# Interface mutations in a minibinder for a Marinomonas mutase

Target, a phosphoglycerate/bisphosphoglycerate mutase from unclassified Marinomonas: MTQARLLGEYFKVNEISFDQIICGTQVRHKQSAQHFLSGYHTQDSDSDLPITYLKEFNEYNFEAIIKAYLKCHPAKKQEAYSNKDLIRLLKDSLTSWSQDELSHNSVSHDPLSHGKFNELDESWAQFQQRIHKGLLKLQSDFSQSDTLIFTSGGPIAQIVSQILNIPTKNCIELNLSIQNTAITQCICQQDSIRLDSFNSTSHLDAPKQKTLRSFS

Starting binder, 63 residues: MRRIYITQSNAAEEPVPDVDPEELTREELQELGEEIINNLDSEAVSEEEQSRFAQILQLLLAS

The binder's N-terminal strand pairs with target strands around T147–T151 and T181–C188. Its first helix runs past target R28, E59 and F62, and its second rests against target I66 and L86. Every structure and outcome here is computed, and none is measured.

Each candidate adds mutations to the parent, the best binder so far, and they are carried forward only if it becomes the new parent. Residues belong to the binder unless assigned to the target.

## The strand and the loop that follows it

With R3M+S9T+E13F+N38L, predicted affinity decreases. M3 adds packing on target Q185 and I187, but T9 loses the backbone pairing with target T151. L38, lacking asparagine's amide, gives up hydrogen bonds to target E59 and N175, along with nearby backbone pairing. These polar losses probably outweigh the added packing.

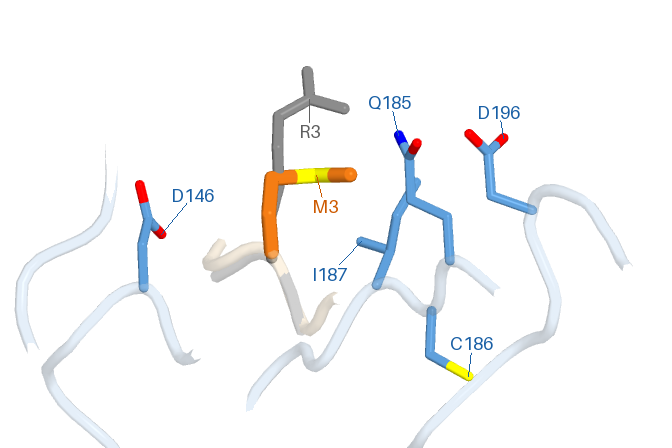
R3M near target D146, Q185 and I187, with the old side chain gray, the new one orange and target residues blue. Here and below, any dashes link polar atoms that lie close in one sampled model; the text follows the consensus of the predictions, so the two can differ.

Q8N+N10I+Q58R is superior by the score and becomes the parent. The shorter N8 hydrogen-bonds to the backbone of target G153 and Q179, while I10 adds packing on target Q3 and T181. In helix 2, R58 keeps the bond to the backbone of target Y81 and also reaches target N83 and L86. Any of these changes could contribute.

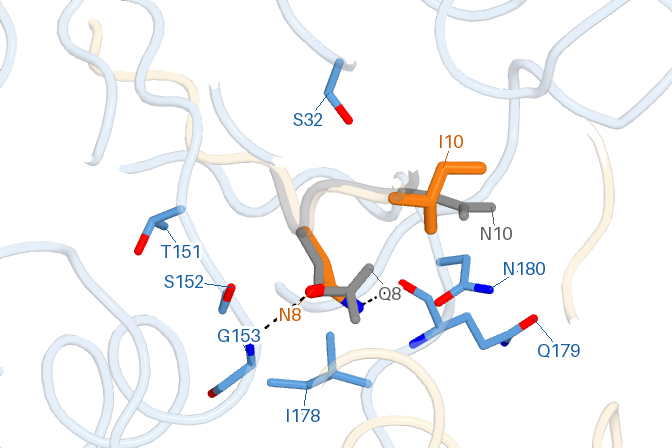
Q8N and N10I near target S32, G153, Q179 and N180.

M1K+I6Y+N39K leaves predicted affinity about the same. Y6 extends the strand's packing to target L138 and T151. However, K39 loses the hydrogen bonds to target N180, and K1 brings a like charge near target R194, so gains and losses may cancel.

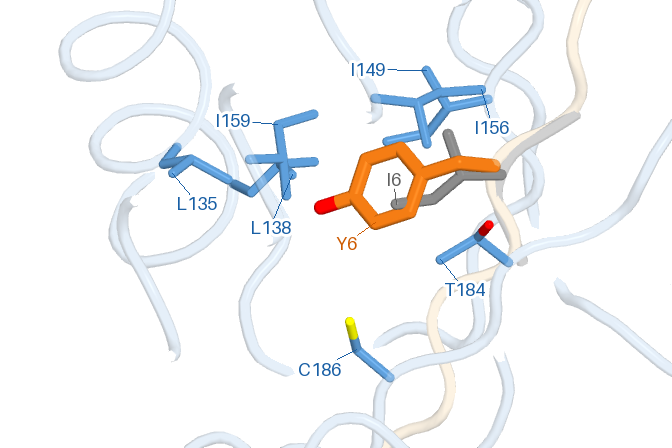
I6Y among target L138, I149, I156 and I159.

Predicted affinity decreases sharply for N8Y+N39H+L57R. The complex cannot be modelled with confidence, so no new contacts explain the result. Plausibly, tyrosine crowds the space N8 occupies beside target G153, or arginine is ill suited to hydrophobic target I66 and L86.

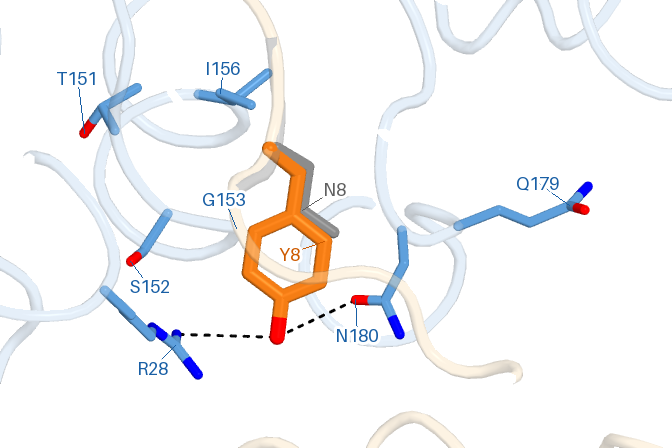
N8Y near target S152, G153, Q179 and N180.

## Helix 1 and the strand's edge

R2K+E34H is inferior by the score. Arginine's guanidinium group can donate several hydrogen bonds, and R2 bonds to the backbone of target L138, F142, S143 and S145, whereas K2 makes none of these bonds. H34 keeps its packing but loses the salt bridge to target R28. The two effects are not separated.

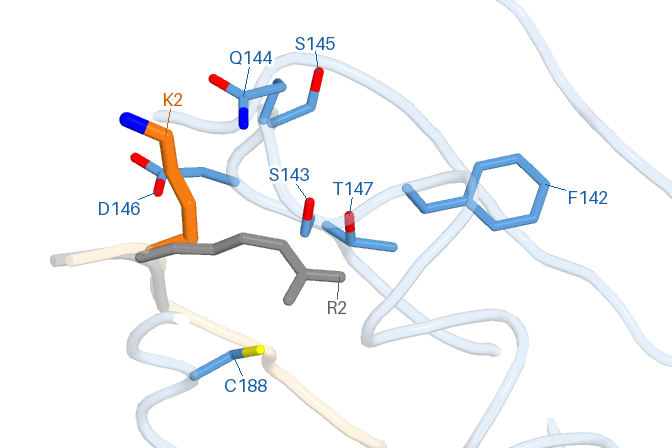
R2K beside target F142, S143, S145 and C188.

Predicted affinity increases with E34S+E35Q, which becomes the parent. S34 replaces the salt bridge to target R28 with a hydrogen bond, Q35 packs on the same arginine, and N38 switches a hydrogen bond from target N175 to target E59. The salt bridge thus appears dispensable, and removing negative charge near target E59 may help.

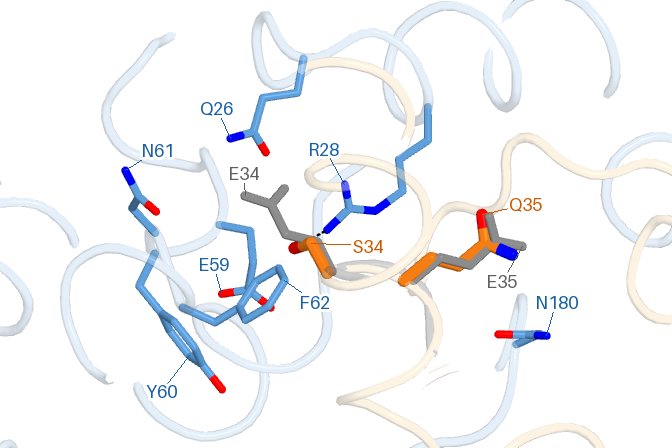
E34S and E35Q near target R28, E59 and F62.

Y5L+I10F+S34V+F53I is far inferior by the score. L5 no longer reaches target I16 or L148, and F10 loses target T181. V34 cannot hydrogen-bond to target R28 through its side chain, and I53 withdraws from target F62, I87 and L90. The cost may be spread across all these sites.

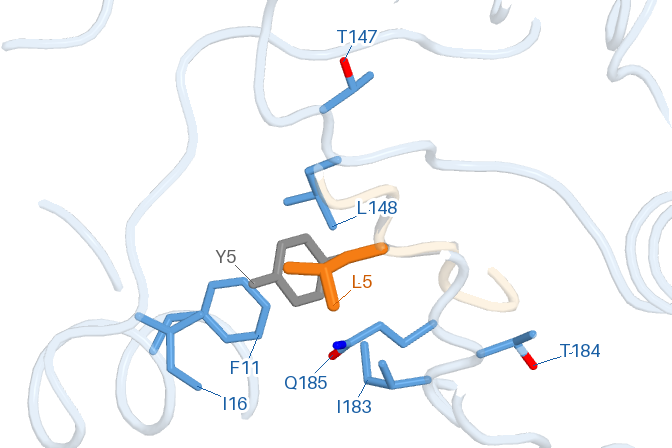
Y5L near target F11, I16, L148 and Q185.

## Helix 2 and the strand's side chains

R58S+L61Y causes a large decrease in predicted affinity. Serine is too short to keep the bonds from R58 to target Y81 and N83, or its packing on target L86. Y61 contacts only target K67, as leucine does in the parent, which makes position 58 the likelier cause.

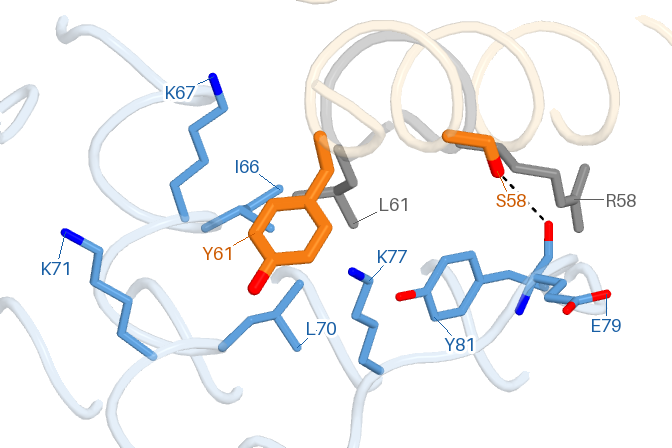
L61Y and R58S near target K67, L70 and Y81.

For Y5R+R52V+F53L+L57I, predicted affinity increases, giving a new parent. R5 still packs on target F11 and I16, presumably through its aliphatic stem, and adds a hydrogen bond to target Q185. I57 extends its packing to target L90, which L53 vacates while staying on target I87. Position 52 has no stable contact before or after, and no single mutation can be credited.

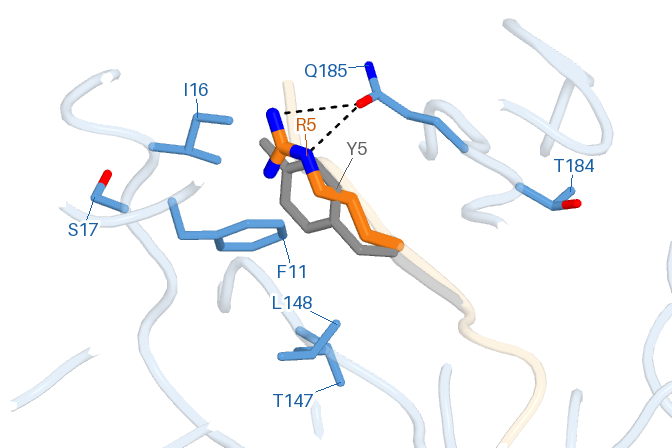
Y5R near target F11, I16 and Q185.

I6L+R26K scores level with the parent. L6 trades packing on target I159 for target T151 and T184, and K26 preserves the salt bridge to target E63. Both mutations retain the original chemistry, which appears sufficient.

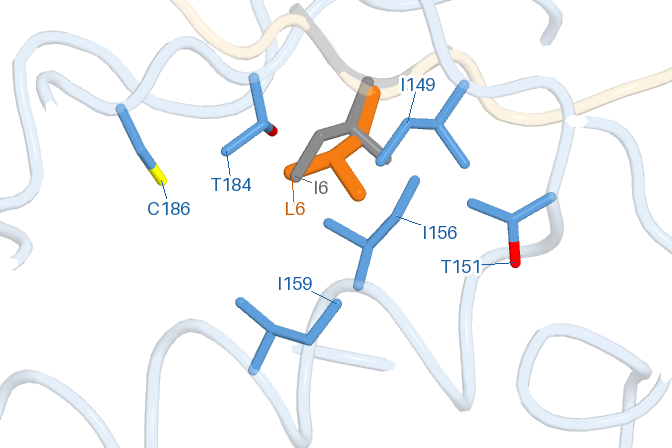
I6L among target I149, T151, I156 and I159.

Predicted affinity decreases with I4S+S9V+Q50N+I57V, and the binder shifts. Polar S4 loses the packing on target L138 and I149. V9 takes over contacts with target I149, I156 and T184 that belong to I6 in the parent, suggesting that the strand has slipped out of register. The smaller V57 also loses target L90.

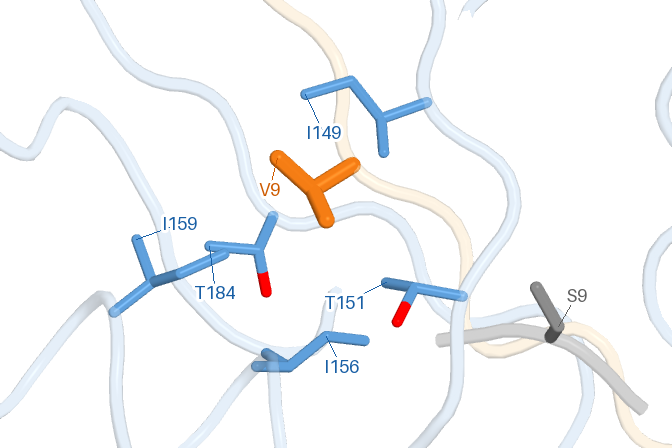
S9V near target I149, I156 and T184, with the old binder laid onto the new pose.

## The loops and neighboring helical contacts

E14K+E43P makes no appreciable difference to predicted affinity. Neither loop position contacts the target consistently before or after, which probably explains why a charge reversal and a proline are tolerated.

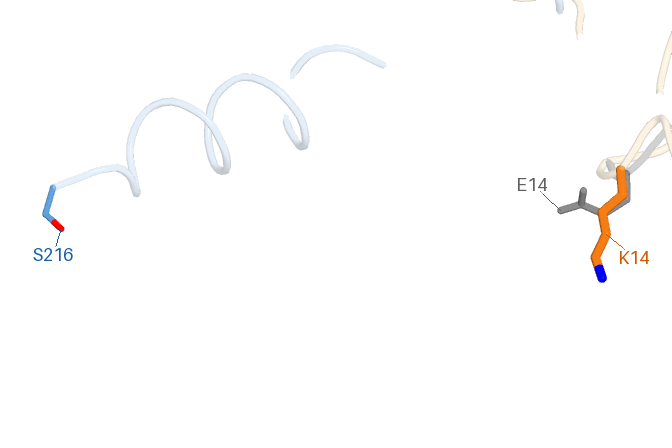
E14K near target S216.

The candidate R5F+S34Q+A54L+I57N is far inferior by the score, and its pose moves. F5 packs much as tyrosine did but cannot hydrogen-bond to target Q185, while Q34 only grazes target F62. L54 and N57 both lose their contacts, including target L86. Added bulk at 54 and polarity at 57 may unseat helix 2.

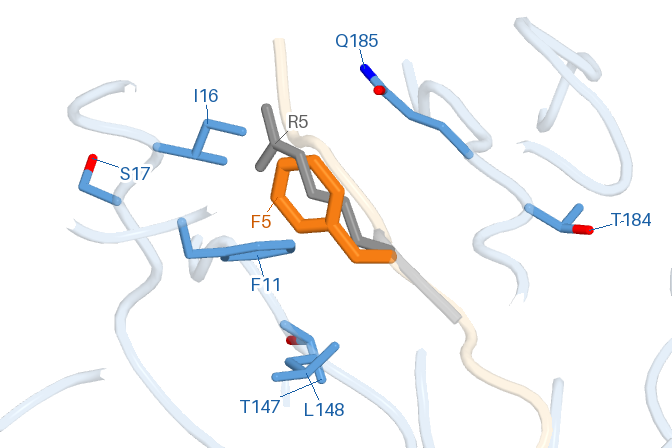
R5F near target F11, I16, L148 and Q185.

N39P+D41L lowers predicted affinity. P39 loses the hydrogen bond to target N180, and proline may also distort the end of helix 1. L41 retains backbone pairing and packing with target L176 but cannot form the salt bridge to target K91.

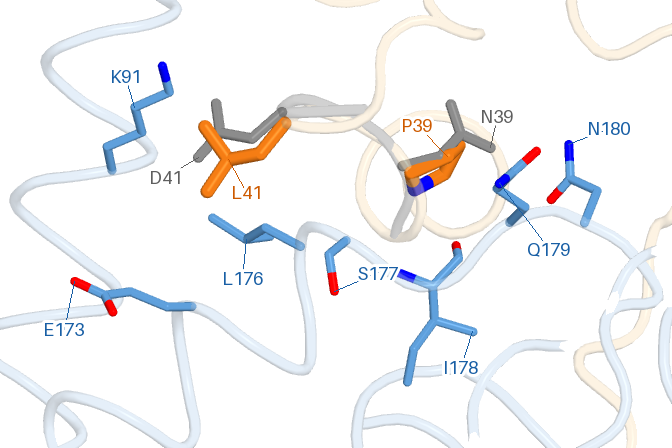
N39P and D41L near target K91, L176 and N180.

By the score, R26E+E31V is inferior. E26 turns the salt bridge with target E63 into a meeting of like charges, and V31 loses both the salt bridge and the backbone hydrogen bond to target R28. Weaker charge complementarity along helix 1 is the likely explanation.

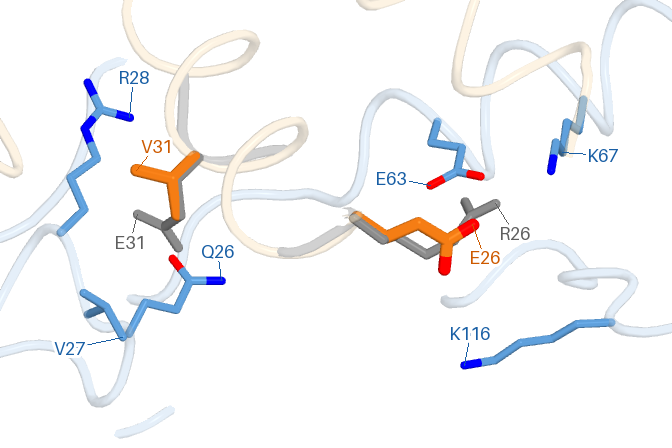
E31V and R26E near target R28, E63 and K67.

## Strand packing and the helical faces

Predicted affinity is essentially unchanged by I6L+P17E+E23K. L6 again packs on target I149, T151, I156 and T184, while positions 17 and 23 remain without lasting target contacts. This supports leucine as a substitute for isoleucine at position 6.

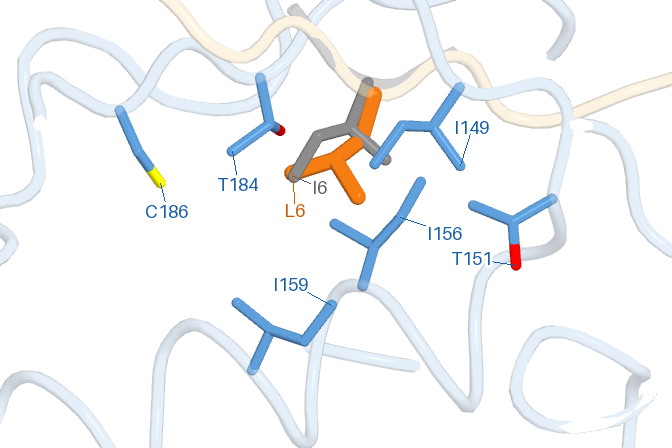
I6L near target I149, T151, I156 and T184.

With R3V+E13I+I56L+L61F, predicted affinity decreases steeply. V3 keeps its backbone bonds and adds packing, and F61 touches the same target residues as leucine. I13, however, loses the hydrogen bonds to target T2 and Q3, and the unmutated I57 loses target L86 and L90. The mutations at 56 and 61 may displace helix 2, although neither is tested alone.

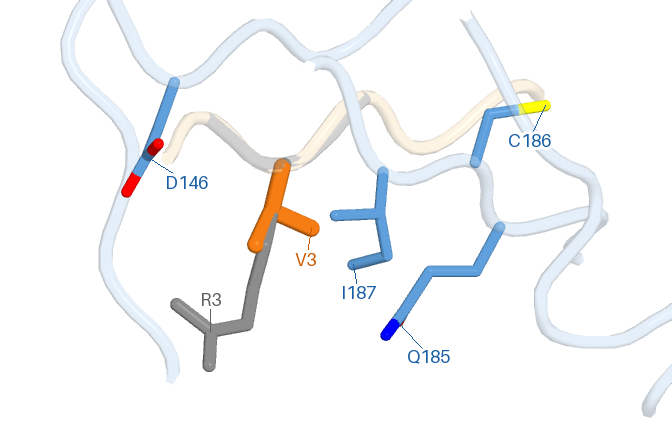
R3V near target D146, Q185 and I187.

E13I+R26Y+Q30Y+R58Q ranks below the parent by the score. Y30 gains hydrogen bonds to target Q26 and Y60, but Y26 replaces the salt bridge to target E63 with a hydrogen bond and packing. I13 again detaches from the target's N-terminus, and Q58 loses its hold on target Y81 and N83. The aromatic contacts seemingly fail to offset these losses.

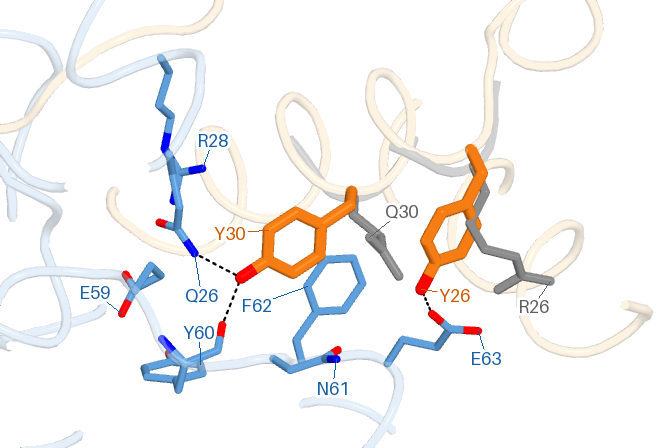
Q30Y and R26Y near target Q26, Y60, F62 and E63.

## What the target wants from a binder

The best design carries Y5R+Q8N+N10I+E34S+E35Q+R52V+F53L+L57I+Q58R. Its predicted affinity is far higher than that of the start, and its interface is modelled with confidence.

Final binder: MRRIRITNSIAAEEPVPDVDPEELTREELQELGSQIINNLDSEAVSEEEQSVLAQIIRLLLAS

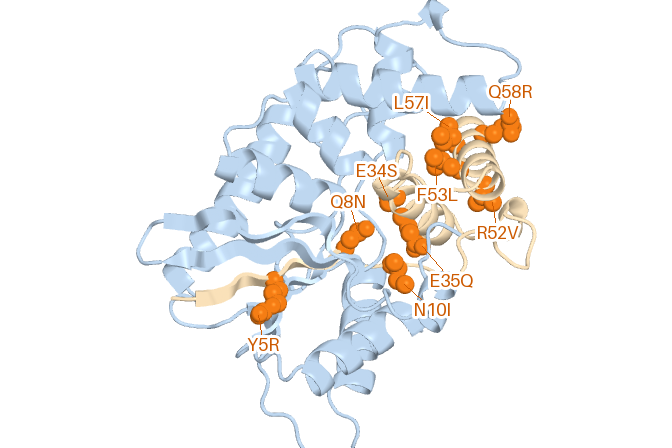
The final complex, with the target pale blue, the binder pale orange and side chains that differ from the start as orange spheres.

Because the mutations come in groups, preferences at single positions are inferences. The predictions favor a strand paired in register, with hydrophobic residues at 4 and 6 against target L138, I149 and I156. They also favor arginine at 2 and 5, compact polar N8 and S9, and E13 bonded to the target's N-terminus.

Along helix 1 and the following loop, the favored pattern is mostly polar: a positive charge at 26 for target E63, E31 for target R28, a small S34, hydrogen-bonding N38, and D41 for target K91. On helix 2, the predictions favor alanine at 54 and aliphatic residues at 53, 57 and 61 against target I66, L70, L86, I87 and L90, with R58 reaching target Y81 and N83.

Candidates fare worse in the predictions when they put polar residues at 4 or 57, add bulk at 8, 54 or 61, shorten R58, or swap established polar contacts for hydrophobic side chains. Positions 14, 17, 23 and 43 lie outside the stable contacts and tolerate the mutations tried.